# Reading an antibody interface on a RelE/ParE family toxin

The surface covered by this antibody Fv runs along the target's N-terminal strand and across two helices, mixing hydrophobic side chains with many arginines. The target is a type II toxin-antitoxin system RelE/ParE family toxin from an unclassified Sphingomonas, possibly just one domain of it. All structures and binding changes here are a computational model's predictions, not observations.

Target sequence: MRKLRLSAVASADLRDIRQHSKTIFGAKVALDYMNGFRSVFGLLRERPLAGTVEEGLGQEVRKFSYRSHAVYYRFEDDVIDVIRILHHAQNARAQIGARQ

Starting Fv: VH: QVQLVQSGAEVKKPGASVKVSCKASGYTFTRYAISWVRQAPGQGIEWMGWISPSSNYANYAQKVQGRVTMTTDRSTSTAYMDLRSLRSDDTAVYYCARTEFLWDLSSGLYYDMDVWGQGTTVTVSS VL: DVVMTQSPLSLPVTLGQPASISCRSSQSLVNSYGGNQLNWFQQRPGQSPRRLIYKASNRDSGVPDRFSGSGSGTDFTLKISRVEAEDVGFYYCMQDVQLPYTFGGGTKVEIK

Computed backbone of the complex, before any changes:
Amino acid sequence: MRKLRLSAVASADLRDIRQHSKTIFGAKVALDYMNGFRSVFGLLRERPLAGTVEEGLGQEVRKFSYRSHAVYYRFEDDVIDVIRILHHAQNARAQIGARQ
Amino acid sequence: QVQLVQSGAEVKKPGASVKVSCKASGYTFTRYAISWVRQAPGQGIEWMGWISPSSNYANYAQKVQGRVTMTTDRSTSTAYMDLRSLRSDDTAVYYCARTEFLWDLSSGLYYDMDVWGQGTTVTVSS
Amino acid sequence: DVVMTQSPLSLPVTLGQPASISCRSSQSLVNSYGGNQLNWFQQRPGQSPRRLIYKASNRDSGVPDRFSGSGSGTDFTLKISRVEAEDVGFYYCMQDVQLPYTFGGGTKVEIK
Repeated sequence: MRKLRLSAVASADLRDIRQHSKTIFGAKVALDYMNGFRSVFGLLRERPLAGTVEEGLGQEVRKFSYRSHAVYYRFEDDVIDVIRILHHAQNARAQIGARQ
Repeated sequence: QVQLVQSGAEVKKPGASVKVSCKASGYTFTRYAISWVRQAPGQGIEWMGWISPSSNYANYAQKVQGRVTMTTDRSTSTAYMDLRSLRSDDTAVYYCARTEFLWDLSSGLYYDMDVWGQGTTVTVSS
Repeated sequence: DVVMTQSPLSLPVTLGQPASISCRSSQSLVNSYGGNQLNWFQQRPGQSPRRLIYKASNRDSGVPDRFSGSGSGTDFTLKISRVEAEDVGFYYCMQDVQLPYTFGGGTKVEIK
């Protein structure tokens, strides 16, 4: 079974998304939104190449969109490394950079 | 073999600073975070924060926020924890630990400190 | 902060007998996915901590099956079915449900 892990900063992204959604829309909406990420991560474990390649973000970075956010990840050695989870309004280059 | 080797013991006076190093080997340094914890004599373990070498993003425990800076040097695969304005209650053994955030379909995200350094004793006394 | 309270603080045991350590949290450790984010660490004399149990009941790789974790919500237990001489040391629970991550005060297991 493939390993999926989040970078330390991606884990913070996910936590921040949960808290923001809870604050703005309430616990029920936030729970539903976060369950959608569960489905996305499940999909990426089964189909690690499902995201589109993002040439300007470094080697082998892929993007998979989910509602208002995008999951940026790398797939190497049968491991999915989630780099960031960013709102579509955020600048991915500034948040990820060319650090690879 | 995965290994974290920390710098040696330090004796400091109140008001000084200490910078503890943690050199990683045997794995790709940028693919894991480094957590820092400390253990005062005869006391439990206190989490201080973590840093991501790939982004230099750090998250600090509120209790030490403002006094601690965590950094990494990717060229030497070394993490650093710099604690300033030392007080006697900062006397502890400081540990670094290799960290990942694993996701599991059935129970979600969990925190994994799988390999620990040997510890660095910092003594703060007048 | 989530306060983690362990009992007992000291646990003298006879070799071959069971041991049980309690950890209680000031808030639920259940995450938004329904998982209990409670860990157990062992610290042998003179050594760094080593994780034994994660997600309340999952043994880490290489941990003997005499160690087991149970519980949910705010009440958790680590059991050693038959204590061996190598089990001497301190045991800590830790929550990773929210920042800052916090540890219990520890339980010293020793052979009487």

Numbering is sequential along each chain, not by an antibody scheme. Binder residues carry the label VH or VL, and unlabelled residues belong to the target. Each variant is made from, and compared with, the best design so far, called the incumbent.

## 1. VH Y32K and VH L109I

VH Y32, in CDR-H1, hydrogen-bonds to R5 and lies against it. VH L109, in CDR-H3, rests on L6 and S11. Are lysine and isoleucine worth trying here?

Result: Probably not; binding is predicted to fall sharply, and no reliable pose emerges. Lysine may repel R5, and isoleucine's branching may fit poorly, but the two effects cannot be separated.

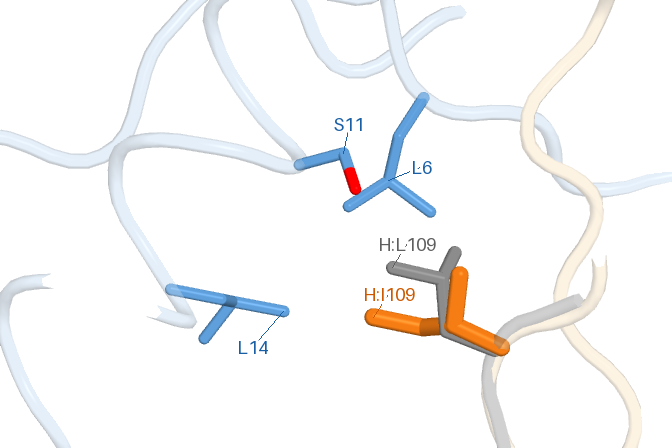
VH L109I beside L6, S11 and L14, with the old side chain gray, the new one orange and target residues blue, as in all the close-ups. Here and below, any dashes link polar atoms that lie close in one sampled model; some don't hold up in repeat predictions, and the text doesn't count them.

## 2. VH Y57D

VH Y57, in CDR-H2, covers V9. Would aspartate help or hurt the interaction?

Result: Hurt, and badly, in the prediction. The model cannot place the binder with confidence. A short, charged side chain is probably a poor substitute for a ring against valine.

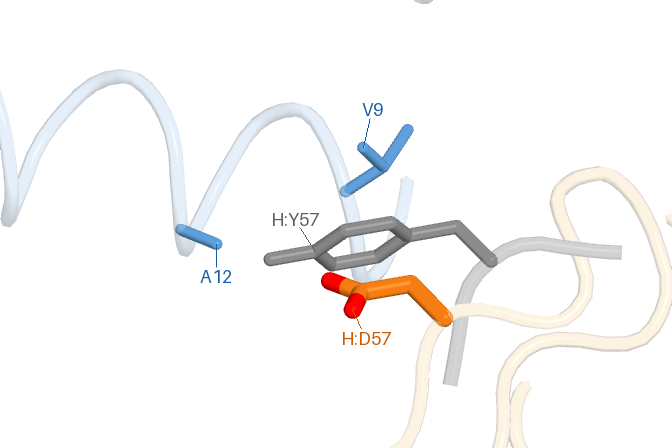
VH Y57D with V9 and A12.

## 3. VH Y57N and VL Y101F

VH Y57 lies on V9, while VL Y101, in CDR-L3, only grazes R15. Does this pair of replacements reduce affinity?

Result: Yes, predicted affinity drops steeply, and the pose is again uncertain. Asparagine is neutral, so losing the ring may be the problem shared with aspartate, although the VL replacement could also contribute.

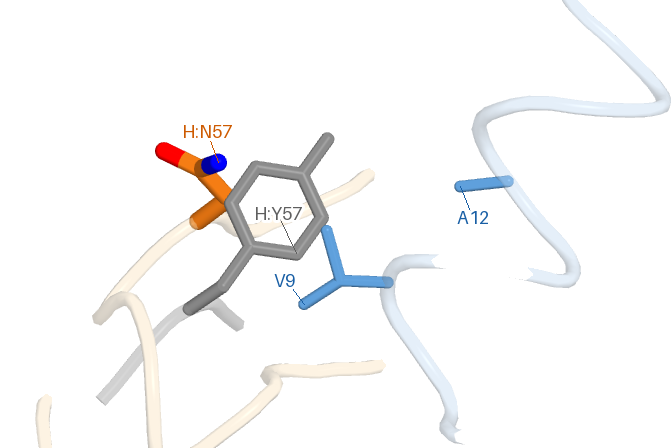
VH Y57N with V9 and A12.

## 4. VL S32I

VL S32, in CDR-L1, makes only glancing contact with R18 and L31. Does isoleucine weaken the interaction?

Result: No, the modelled interaction tightens greatly, and this variant becomes the incumbent. VL I32 settles against R18 and M34. It likely buries methionine and the hydrocarbon stem of arginine, surface that serine is too small to cover.

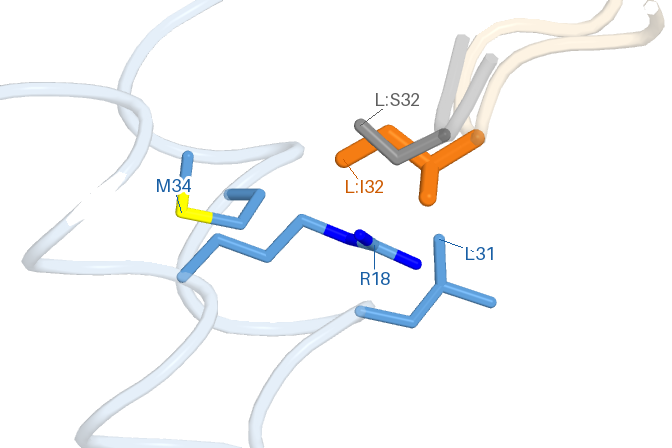
VL S32I among R18, L31 and M34.

## 5. VH S52R

VH S52, in CDR-H2, just brushes A8 and V9. Is arginine worth putting there?

Result: Probably not; a large loss of binding is predicted, with no dependable pose. Arginine may be too long for the space, and it adds positive charge near an arginine-rich surface.

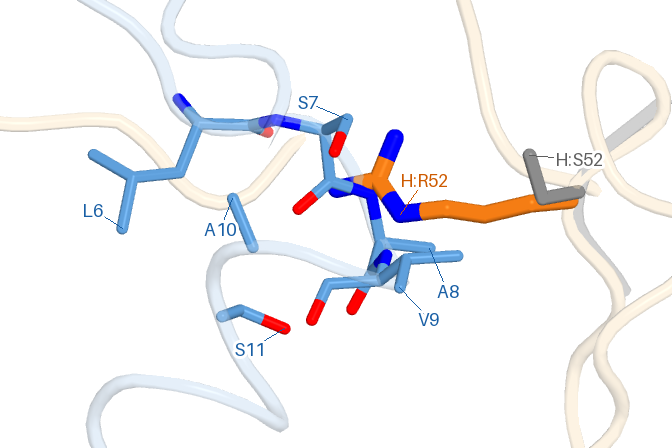
VH S52R laid onto the earlier design's pose, beside the target stretch from L6 to S11.

## 6. VH Y32E

VH Y32 meets R5 through both packing and a hydrogen bond. Would glutamate help or hurt?

Result: Hurt; computed binding is much weaker. VH E32 does form a salt bridge with R5, but the packing disappears. An exposed charge pair apparently cannot replace what tyrosine provides, perhaps including support for its own loop.

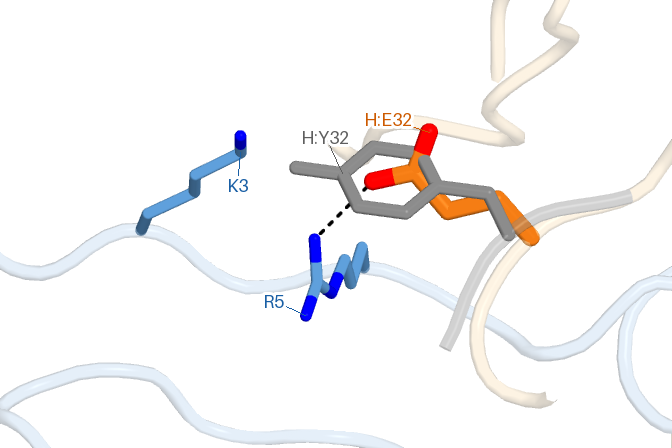
VH Y32E near K3 and R5.

## 7. VH S54P and VL L99K

VH S54, in CDR-H2, has no lasting contact with the target. VL L99, in CDR-L3, leans on R15. Do proline and lysine reduce affinity?

Result: Yes, they reduce predicted affinity. VH P54 reaches Q100, while VL K99 trades packing for a positive charge next to R15. Repulsion is a plausible cause, though proline could also strain its loop.

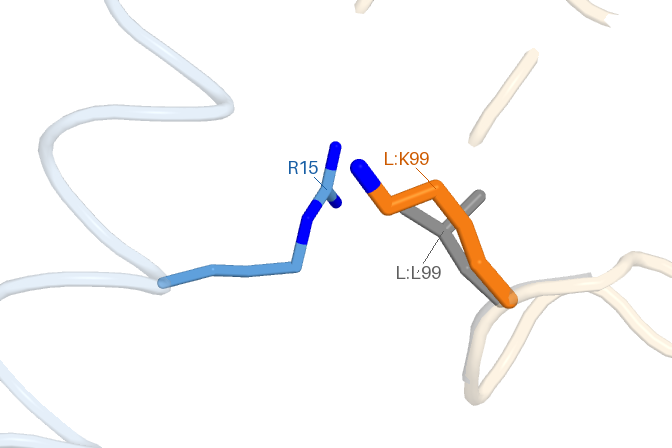
VL L99K next to R15.

## 8. VH R31K

VH R31, in CDR-H1, forms salt bridges with D77 and D81 while sitting near the like-charged R5. Does lysine weaken the interaction?

Result: No, the predicted interaction is essentially unaffected, and the incumbent stays. VH K31 pairs with E76 instead and remains near R5, and VH W103 picks up contact with L6. This acidic patch seems to accept either basic side chain.

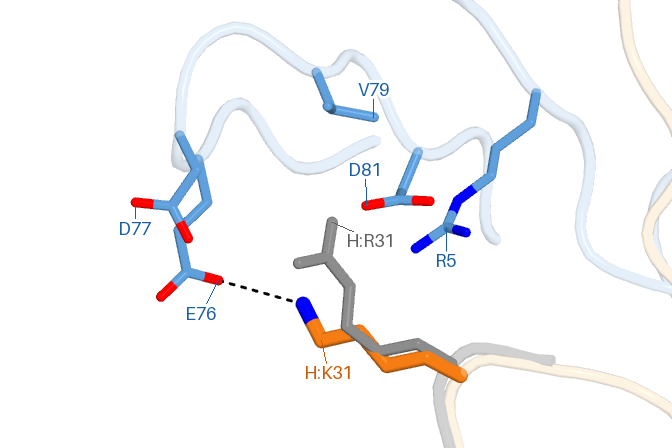
VH R31K with R5, E76, D77, V79 and D81.

## 9. VH L102I

VH L102, in CDR-H3, lies against K3. Is a switch to isoleucine worth it?

Result: Probably, yes. A gain in binding is predicted, and the replacement joins VL S32I in the incumbent. VH I102 touches the same K3, so the contacts do not explain the gain. Isoleucine's preference for extended backbone may help, since both neighbors, VH F101 and VH W103, pair with the target's strand.

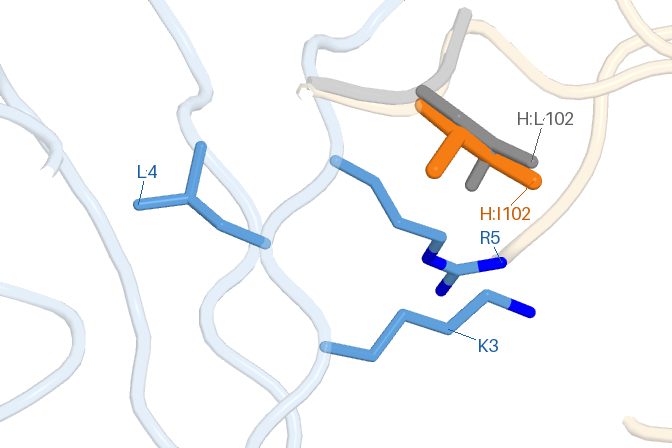
VH L102I alongside K3, L4 and R5.

## 10. VL I32P

VL I32 spans R18 and M34. Would proline help or hurt?

Result: Hurt, according to the model. VL P32 keeps R18 but loses M34. Its compact ring probably lacks the reach, and it may also constrain the loop.

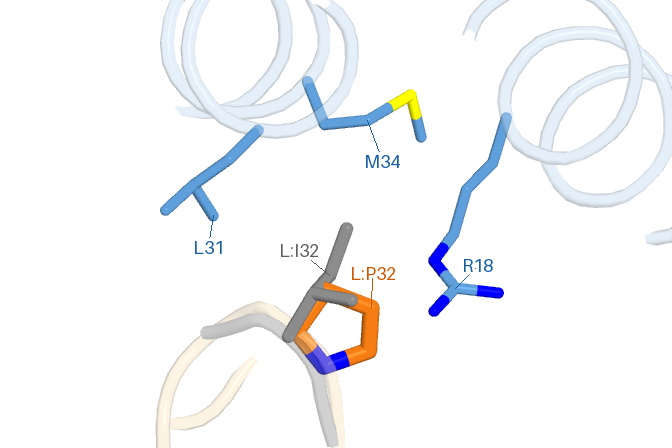
VL I32P with R18, L31 and M34.

## 11. VH S52W

VH S52 makes faint contact with A8 in the incumbent. Does tryptophan reduce affinity?

Result: Yes, predicted affinity falls a long way, and the model finds no convincing arrangement. Tryptophan and arginine differ in chemistry but share bulk, which suggests that this site has little spare room.

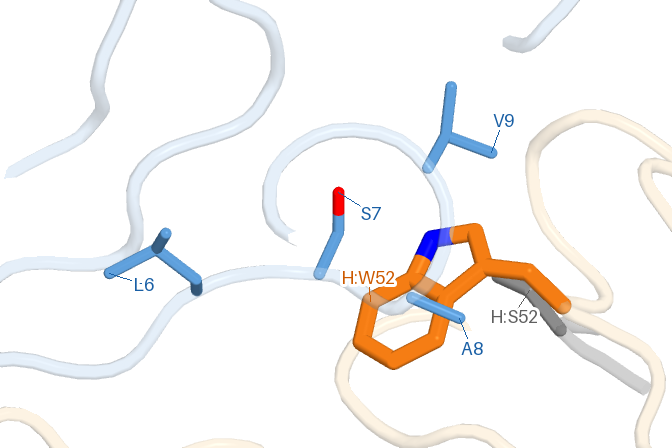
VH S52W beside L6, S7, A8 and V9.

## 12. VH F101I and VH L109E

VH F101 shares a backbone hydrogen bond with L6 and nestles among L6, A8 and S11. VH L109 also covers L6 and S11. Do these replacements weaken the interaction?

Result: Yes, the computed interaction is far weaker. VH I101 keeps the backbone bond and L6 but loses A8 and S11, while VH E109 touches L6 and hydrogen-bonds to S11. The pose shifts: VL Y33 loses its packing on M34 and its backbone bond to R38, and VL L99 leaves R15. Less nonpolar cover around L6 may unseat the binder, but neither replacement is isolated.

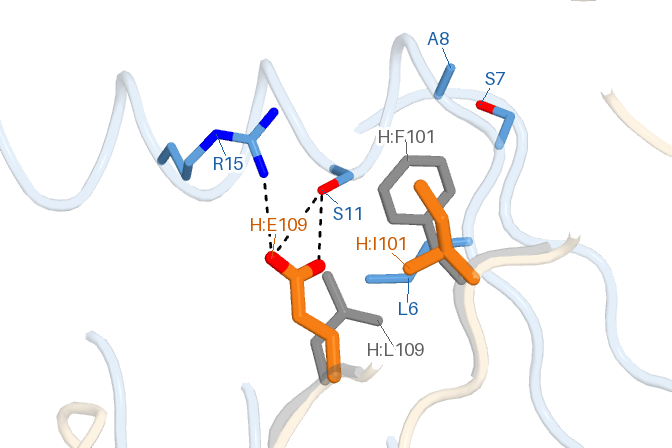
VH F101I and VH L109E with L6, S7, A8, S11 and R15.

## 13. VH L109K

VH L109 sits on L6 and S11. Is lysine worth trying by itself?

Result: Probably not; binding is predicted to fall heavily, and no trustworthy pose remains. A charge is likely costly beside L6. The earlier isoleucine variant also fares badly, so leucine's shape may matter too, though that variant carries a second replacement.

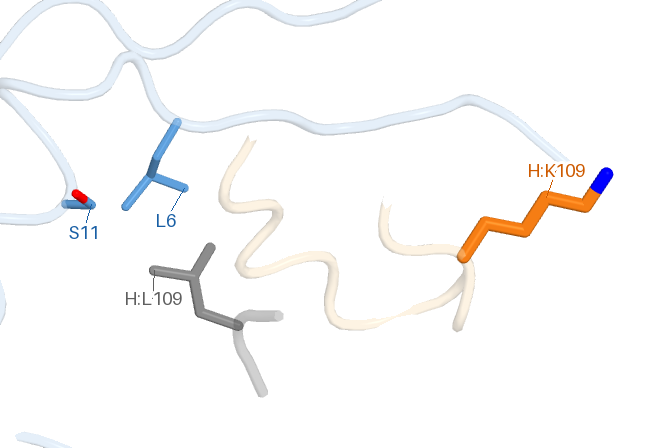
VH L109K laid onto the earlier design's pose, with L6 and S11.

## 14. VH E100D and VL I32V

VH E100, in CDR-H3, forms salt bridges with K3 and R5 and lies against R5. VL I32 contacts R18 and M34. Would shortening both help or hurt?

Result: Hurt; predicted binding declines. VH D100 keeps the same contacts, whereas VL V32 loses M34, as proline does. That points toward the valine, without ruling out a cost from aspartate.

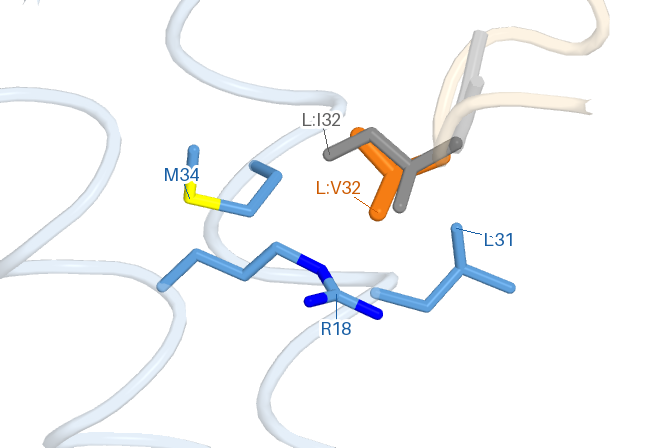
VL I32V with R18, L31 and M34.

## 15. VH Y32H and VH S54F

In the current incumbent, VH Y32 only skims R5, and VH S54 has no steady partner. Do histidine and phenylalanine reduce affinity?

Result: Yes, a large reduction is predicted. Yet VH H32 hydrogen-bonds to R5, VH F54 meets I83 and R99, and VH Y57 gains A12, so the contacts do not account for the loss. Every variant lacking VH Y32 fares badly, hinting at a structural role, but phenylalanine may share the blame.

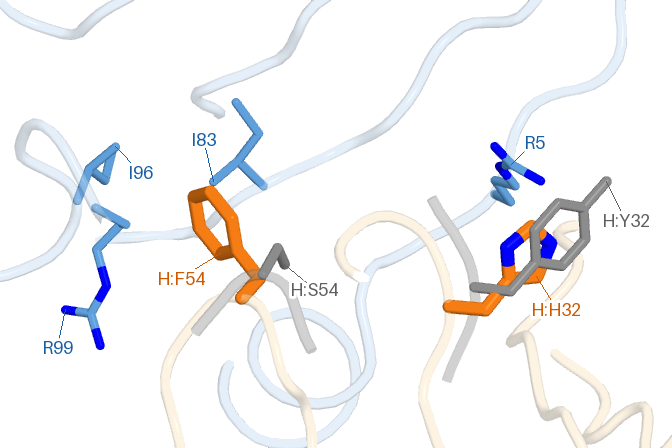
VH S54F and VH Y32H with R5, I83, I96 and R99.

## 16. VH S106Q

VH S106, in CDR-H3, is at the very edge of contact with R38. Does glutamine weaken the interaction?

Result: No, essentially no change is expected, and the incumbent stays. VH Q106 is just as loosely associated with R38, so the extra length probably extends into solvent.

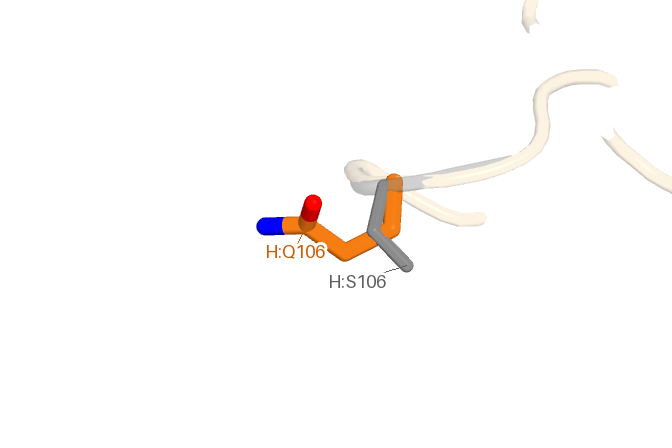
VH S106Q, with no target residue close enough to be drawn.

## 17. VH S52D and VH S54E

VH S52 lightly touches A8, and VH S54 holds no regular contact. Are two acidic replacements worth it?

Result: Probably, yes. Binding is predicted to improve, and both enter the incumbent. VH D52 fits against A8, and VH E54 forms a salt bridge with R74. Aspartate seems small enough for the site, and negative charge suits the basic surroundings, but the credit belongs to the pair.

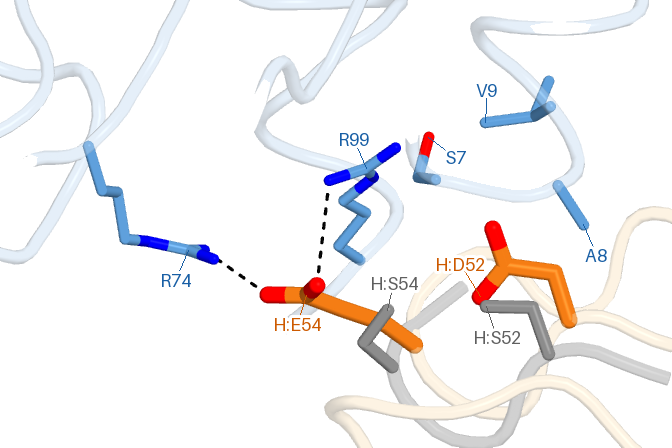
VH S52D and VH S54E with S7, A8, V9, R74 and R99.

## What this target wants from a binder

The best design carries VL S32I, VH L102I, VH S52D and VH S54E. It is predicted to bind far better than the starting Fv, and its interface is modelled with confidence.

Final Fv: VH: QVQLVQSGAEVKKPGASVKVSCKASGYTFTRYAISWVRQAPGQGIEWMGWIDPESNYANYAQKVQGRVTMTTDRSTSTAYMDLRSLRSDDTAVYYCARTEFIWDLSSGLYYDMDVWGQGTTVTVSS VL: DVVMTQSPLSLPVTLGQPASISCRSSQSLVNIYGGNQLNWFQQRPGQSPRRLIYKASNRDSGVPDRFSGSGSGTDFTLKISRVEAEDVGFYYCMQDVQLPYTFGGGTKVEIK

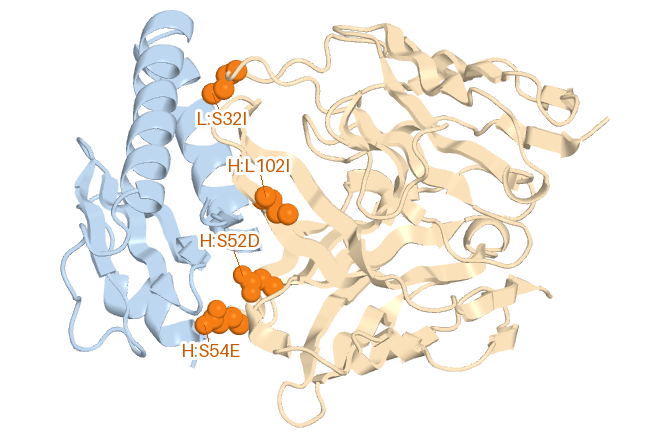
The final complex, with the target pale blue, the binder pale orange and the side chains that differ from the start as orange spheres.

The predictions favor a hydrophobic CDR-H3 paired with the target's strand. VH F101 and VH W103 form backbone bonds to L6 and L4, and VH W103, never replaced here, also covers R38 and F41. Leucine at VH 109 shields L6, and isoleucine is preferred to leucine at VH 102.

Around that center, the predictions favor tyrosine at VH 32 against R5 and at VH 57 against V9. VL 32 does best with a nonpolar side chain long enough to reach both R18 and M34, while VL Y33 and VL L99 lie on M34, R38 and R15. Acidic residues suit particular sites: VH E100 at K3 and R5, and the VH D52 and VH E54 pair by A8 and R74. VH 31 accepts either arginine or lysine, and VH 106 either serine or glutamine.

The predictions disfavor bulk at VH 52, charge at VH 109, small polar residues at VH 57 and, less certainly, lysine facing R15. A new salt bridge or hydrogen bond does not by itself raise predicted binding, especially when it comes at the cost of existing packing.